Biochemist: A methionine on one of the target's helices lies against several binder side chains at once. What are we working with?

The target, a bacterial cytoplasmic protein: MKNVVLFAFRGDSMCFIHVLLYGIELSESGINIRVVLEGESTKLIPELYNENSPLYNLAQKAIKLNLFEGVCKACSTMMGTIEEAKKRNLNILSDMSGHAGMARFINNGFEVITF

The starting design, an 85-residue minibinder: RSREEIIARLKEIWDERRDEFAQYGVEVPDELLELALAYMLDNYVLIDIGPEEVTDEDIEDVVENVFEGLYFNGDEFRDIVEAHA

This is the structural model for those sequences.
């Protein structure tokens, strides 16, 4: 089985909606897919749960498919979204000096794709 | 150690590195600095542990994360910090 992890760095919603679309597509194709929110994308966390956001329907589908590996602790704190992430029971990742690392994915045979 | 003592220690460490941070263009009024250090301590460290469990490494991480927020995301980070004050 192929293993893929998508690291979303950009806070641009048009970029991020494609992260969601690819995550869902790969999951439905039988690929073991995970999504990590890093950098500026962590500012989008409230939009994942906001029914008025254009991201909402796709984000909720990704949540039901359990695609989100987690979110960067340091970056979500800097972006003011850490409390929302914890409230929503998202995994808070800090294994690379407070940031979400890539090493454990690479060591476990994941292809890493960055956005 | 109390939260207030930790904030005082954070300010000491920032002051020791003030010239270094200024070389990167990071200079902020003392009032904003205190708010930023308190915000990061509360939301990065104290969200998980009590003040008596805070380590020197945690303190260094807070200083580094405040510098990173101001350097890389200064306008947005300042707005976030001020909104939580």
């Amino acid at each position: 089985m192929k293993n893929v992890v998508l690291f979303a760095f950009r806070g641009d919603s048009m970029c991020f909606i494609h992260v969601l679309l690819y995550g869902i597509e790969l999951s439905e194709s039988g690929i073991n897919i995970r999504v990590v929110l890093e950098g500026e994308s962590t500012k989008l966390i409230p939009e994942l749960y906001n029914e008025n956001s254009p991201l909402y329907n796709l984000a909720q589908k990704a949540i039901k498919l359990n695609l989100f590996e987690g979110v960067c602790k340091a970056c979500s704190t800097m972006m003011g979204t850490i409390e929302e992430a914890k409230k929503r029971n998202l995994n808070i990742l800090s294994d690379m000096s407070g940031h979400a690392g890539m090493a454990r994915f690479i060591n476990n045979g994941f292809e890493v794709i960055t956005f | 150690r109390s939260r207030e003592e930790i904030i005082a220690r954070l300010k000491e460490i920032w002051d020791e590195r003030r010239d270094e941070f200024a070389q990167y263009g990071v200079e902020v009024p003392d009032e904003l600095l205190e708010l930023a250090l308190a915000y990061m301590l509360d939301n990065y460290v104290l969200i998980d542990i009590g003040p008596e469990e805070v380590t020197d490494e945690d303190i260094e991480d807070v200083v580094e994360n405040v510098f990173e927020g101001l350097y890389f995301n200064g306008d947005e980070f300042r707005d976030i910090v001020e909104a939580h004050a």

Structural biologist: That is the target's Met78. Every complex we discuss is a model, and every binding outcome is a prediction drawn from those models. Each trial mutates the incumbent, the best design so far.

Biochemist: The first trial is Y44L, in binder helix 2. Tyr44 rests on the target's Lys73, Ala74 and Thr77, and its backbone hydrogen-bonds to Lys73. What happens?

Structural biologist: Predicted affinity is lower. The variant has no reliable placement, so I can only suppose leucine covers that patch less well than a ring.

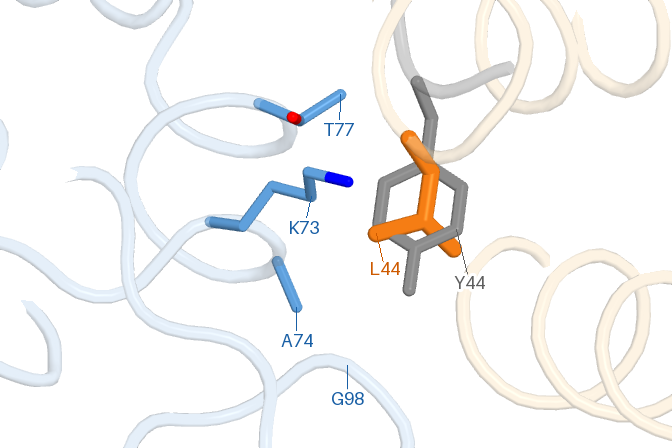
Y44L beside target Lys73, Ala74 and Thr77, with the old side chain gray, the new one orange and target residues blue. Dashes in these pictures mark polar contacts in a single prediction; some don't hold up in repeat predictions, and the text doesn't count them.

Biochemist: And F77D, in helix 4, where the binder's Phe77 leans on target Met78?

Structural biologist: Far lower predicted affinity, with no trustworthy pose. A carboxylate is probably a poor partner for a greasy methionine.

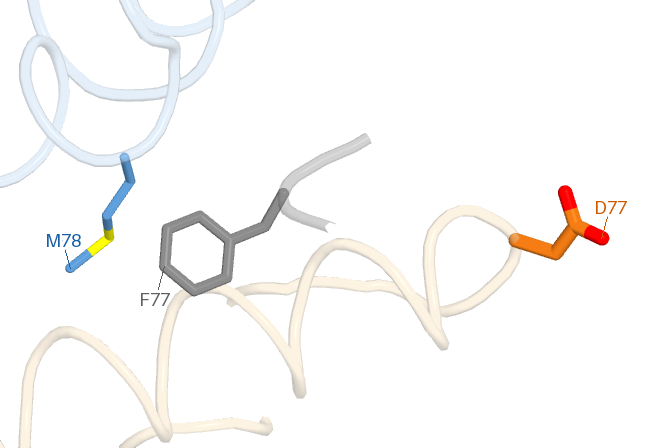
F77D near target Met78, with the variant laid onto the earlier design's pose.

Biochemist: Asp48, in helix 2, forms salt bridges with target Lys73 and Lys86. What about D48I?

Structural biologist: Predicted affinity drops. The pose is uncertain, but isoleucine cannot pair with lysines, which likely explains it.

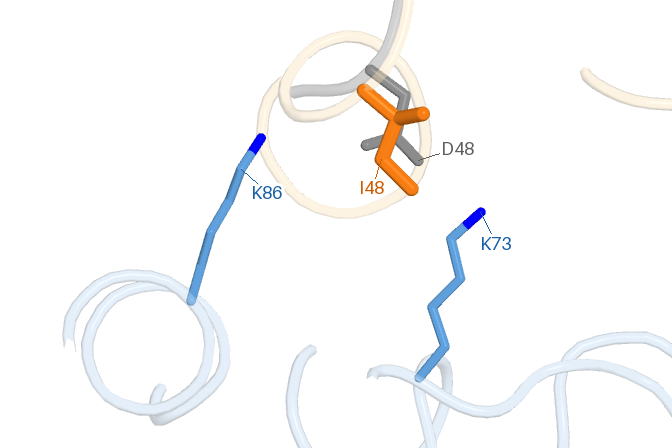
D48I with target Lys73 and Lys86.

Biochemist: N65L changes a helix 3 asparagine that touches target Met78.

Structural biologist: Predicted affinity is far higher, and this becomes the incumbent. Leu65 contacts the target's Ala74 as well as Met78. Both are nonpolar, so a branched hydrocarbon probably suits them better than an amide that must shed water.

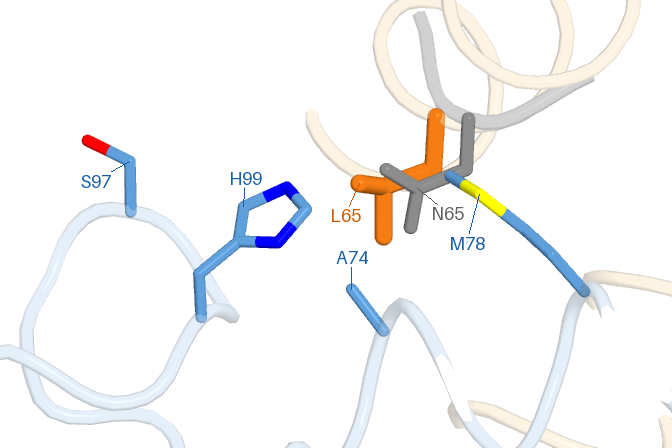
N65L among target Ala74, Met78, Ser97 and His99.

Biochemist: With Leu65 in place, how does F77W do, enlarging the ring that meets target Met78?

Structural biologist: It lowers predicted affinity. Tryptophan still lies on Met78 and hydrogen-bonds to its backbone, but binder Asn73 loses target Met79, and binder Ile80 loses target Gly80. The bulk seems to displace neighboring contacts.

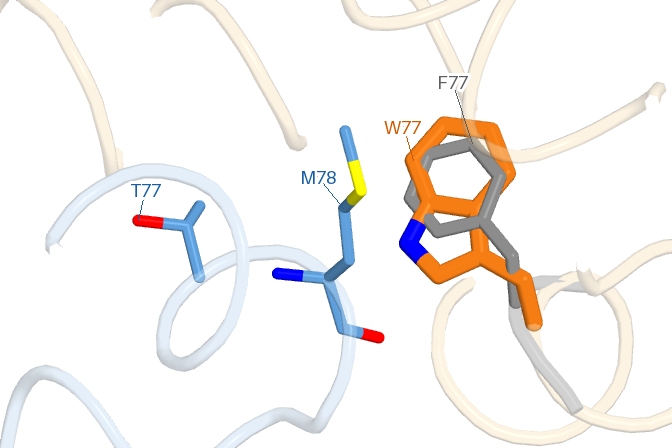
F77W beside target Thr77 and Met78.

Biochemist: In the incumbent, helix 2's Ile47 touches target Ile82 and Lys86. What does I47E do?

Structural biologist: The predicted affinity comes out lower. The glutamate gives up that packing and sits near the target's Glu83, where like charges presumably repel.

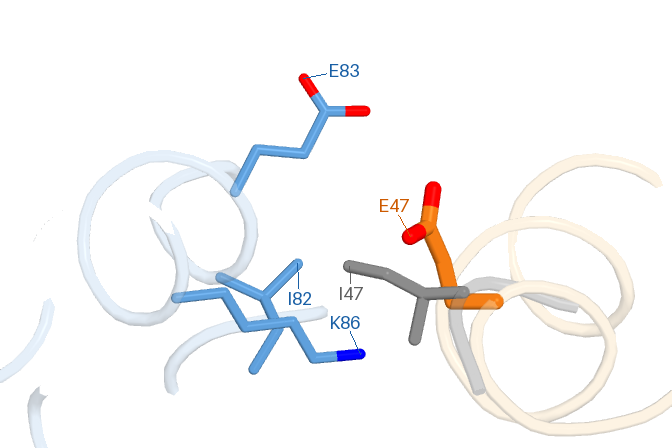
I47E with target Ile82, Glu83 and Lys86.

Biochemist: Then Y39W, also in helix 2. Tyr39 lies against target Thr77 and hydrogen-bonds to its backbone.

Structural biologist: Predicted affinity falls sharply. Tryptophan keeps a hydrogen bond there but loses the packing, and binder Leu65 comes away from target Ala74. The bond alone is apparently not enough.

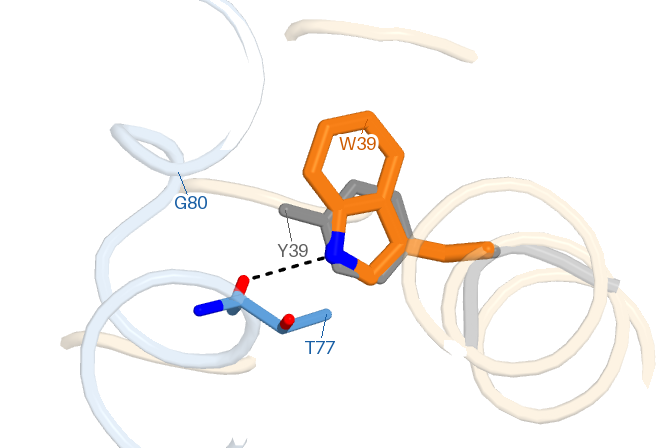
Y39W near target Thr77 and Gly80.

Biochemist: What if F77P replaces the ring on target Met78?

Structural biologist: Much lower predicted affinity. Proline makes no lasting target contact. Binder Tyr39 also stops packing against target Thr77, while binder Asn73 and Ile80 leave Met79. Besides removing the ring, proline may distort helix 4.

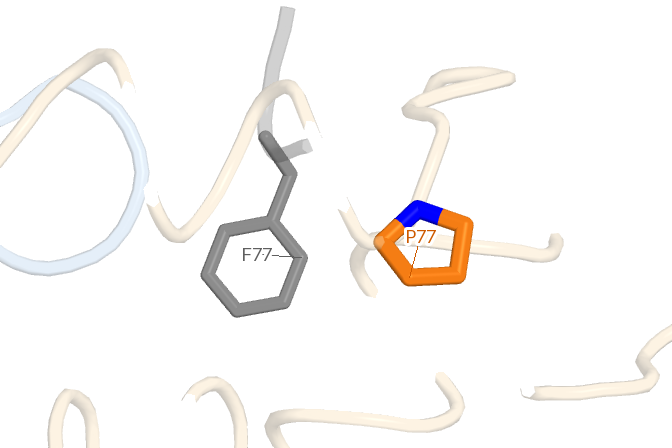
F77P, with the old binder laid onto the new pose.

Biochemist: M40L swaps a helix 2 methionine that rests on target Thr77.

Structural biologist: Predicted affinity is lower. Leucine touches the same threonine, so the contacts leave the difference unexplained.

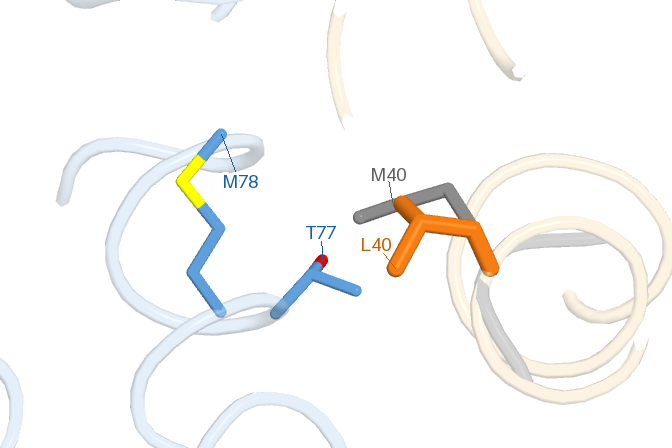
M40L beside target Thr77 and Met78.

Biochemist: How about Y44H, for the tyrosine spanning target Lys73, Ala74 and Thr77?

Structural biologist: That gives far lower predicted affinity. Histidine retains the backbone hydrogen bond and packs against Lys73 and Ala74, but trades Thr77 for the target's Gly98. A smaller, more polar ring probably fits this surface less well.

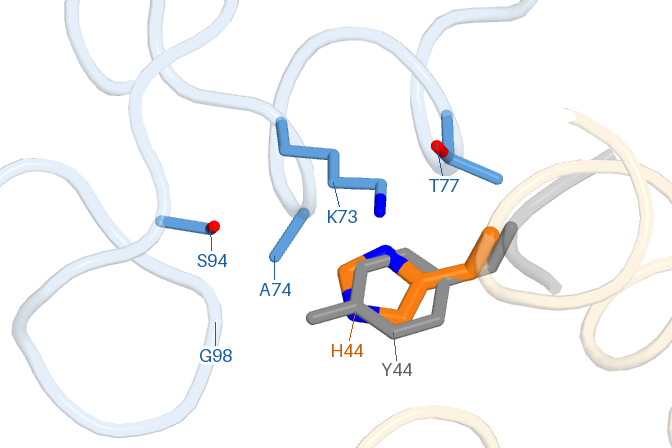
Y44H among target Lys73, Ala74, Thr77 and Gly98.

Biochemist: Gly69, in binder helix 3, only grazes target Met78. What comes of G69H?

Structural biologist: Predicted affinity is much lower, and the models settle on no dependable pose. My inference is that glycine leaves room for Met78, which a ring would crowd.

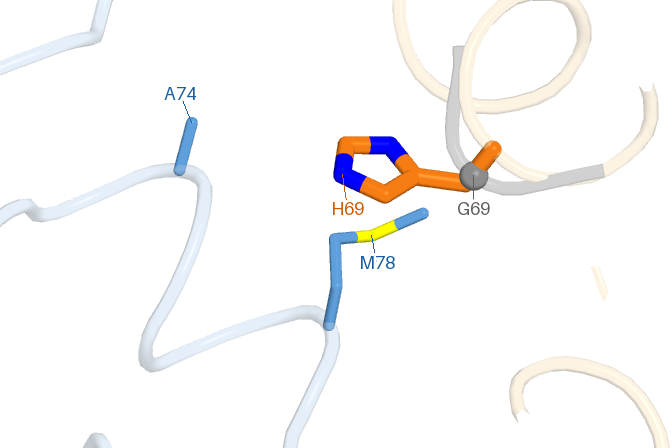
G69H near target Ala74 and Met78.

Biochemist: Y39L removes the tyrosine that packs and hydrogen-bonds at target Thr77. The result?

Structural biologist: Far lower predicted affinity. Leucine finds no consistent contact. Binder Leu65 picks up Thr77, but binder Ile47 and Ile80 lose target Ile82 and Gly80, respectively. Tyrosine seems to supply both packing and a hydrogen bond, which neither replacement manages.

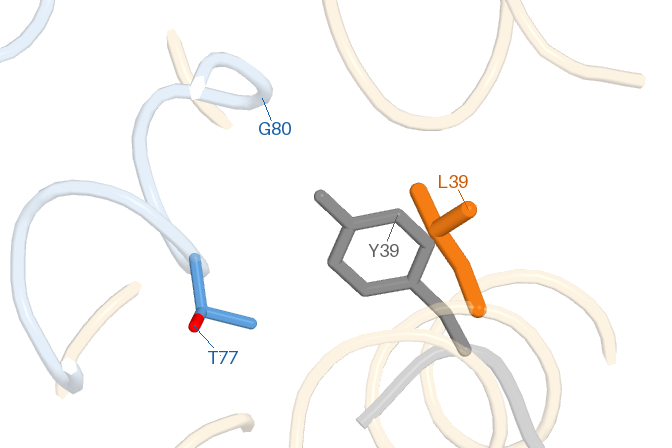
Y39L with target Thr77 and Gly80.

Biochemist: N73F alters the binder's Asn73, in helix 3, which touches target Met79.

Structural biologist: Predicted affinity is higher, making this the new incumbent, with Leu65 retained. The ring reaches the target's Gly39, Glu40 and Met78 as well as Met79. It likely buries more nonpolar surface than asparagine can.

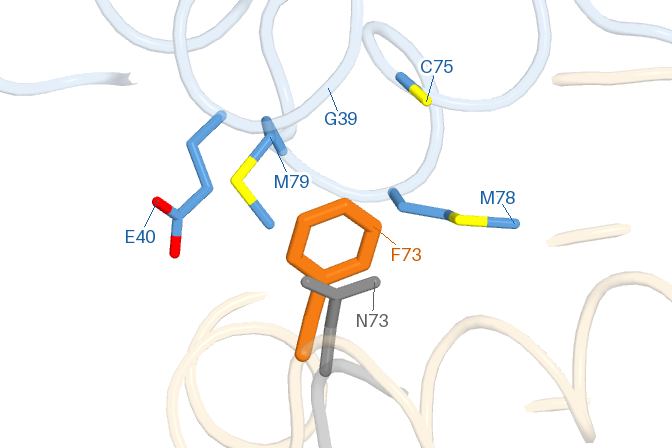
N73F among target Gly39, Glu40, Met78 and Met79.

Biochemist: In this incumbent, Leu65 sits against target Met78. What does L65A give?

Structural biologist: Lower predicted affinity. Alanine scarcely reaches Met78, although binder Met40 and Glu68 now contact it. Taken with the asparagine, this suggests the position needs size as well as nonpolar character.

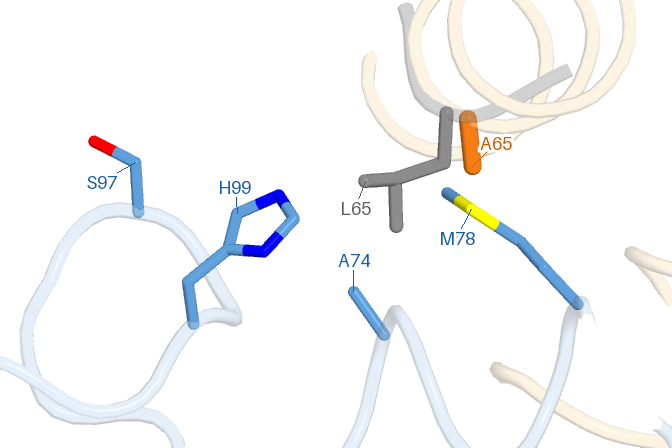
L65A near target Ala74, Met78, Ser97 and His99.

Biochemist: And F77L, putting an aliphatic side chain where the ring meets target Met78?

Structural biologist: Predicted affinity drops steeply. Leucine still touches Met78, so the contact alone doesn't account for it. Aromatic rings interact well with methionine sulfur, which may be why tryptophan is the least costly replacement here.

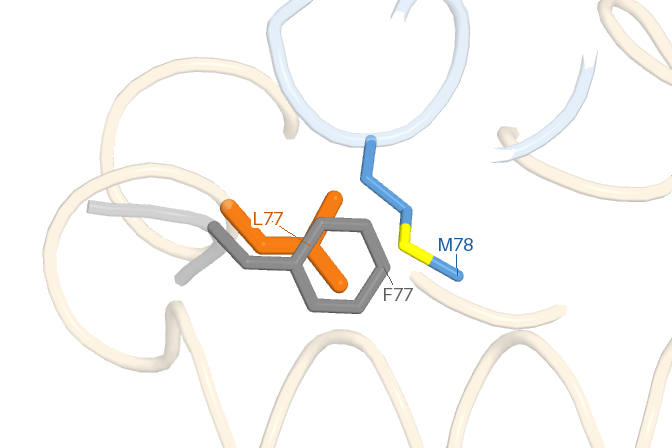
F77L beside target Met78.

Biochemist: What about Y44N, replacing the ring over target Lys73, Ala74 and Thr77?

Structural biologist: Predicted affinity is far lower. Asparagine keeps the backbone hydrogen bond, packs against Lys73 and Thr77, and adds a hydrogen bond to Thr77, but loses Ala74. Across all the replacements, broad nonpolar coverage seems to matter more than an extra polar bond.

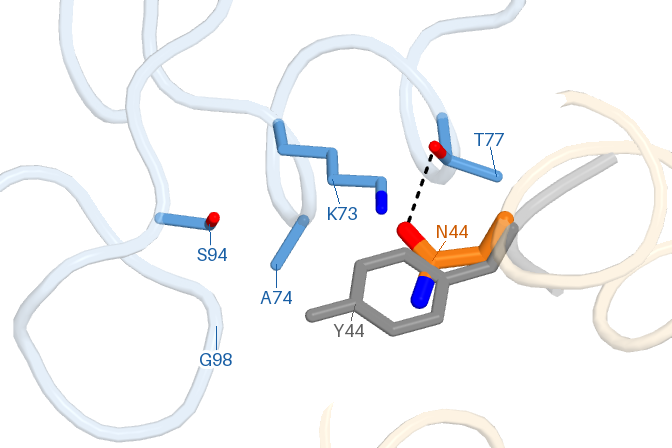
Y44N among target Lys73, Ala74, Thr77 and Gly98.

Biochemist: Which design is best overall?

Structural biologist: The one carrying N65L and N73F. Its predicted affinity is far higher than the starting design's, and its interface is modeled with confidence.

Its sequence is: RSREEIIARLKEIWDERRDEFAQYGVEVPDELLELALAYMLDNYVLIDIGPEEVTDEDIEDVVELVFEGLYFFGDEFRDIVEAHA

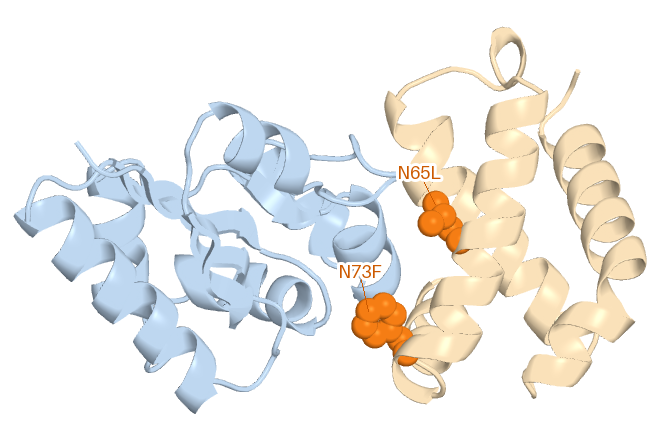
The final complex, with the target pale blue, the binder pale orange and the side chains that differ from the start as orange spheres.

Biochemist: So what does this target want from a binder?

Structural biologist: The predictions favor nonpolar cover for its Met78 and Met79. On the binder, that means leucine at 65, phenylalanine at 73 and 77, and glycine at 69, probably to leave room. Around the target's Lys73, Ala74 and Thr77, they favor keeping binder Tyr39, Met40 and Tyr44. Binder Ile47 suits target Ile82 and Lys86, and binder Asp48 pairs with target Lys73 and Lys86.

In the final model, binder Ile80 also rests on target Met79 and Gly80, binder Glu68 hydrogen-bonds to target His99, and binder Glu76 pairs with target Lys43 while lying near the like-charged Glu40. No trial tests those binder positions.

The predictions argue against an acid beside the target's Met78 or Glu83, proline at binder position 77, and removing the charge at 48. They also disfavor shrinking the binder's aromatic residues at 39, 44 and 77, or enlarging 39 or 77 to tryptophan, even where the replacement offers a hydrogen bond.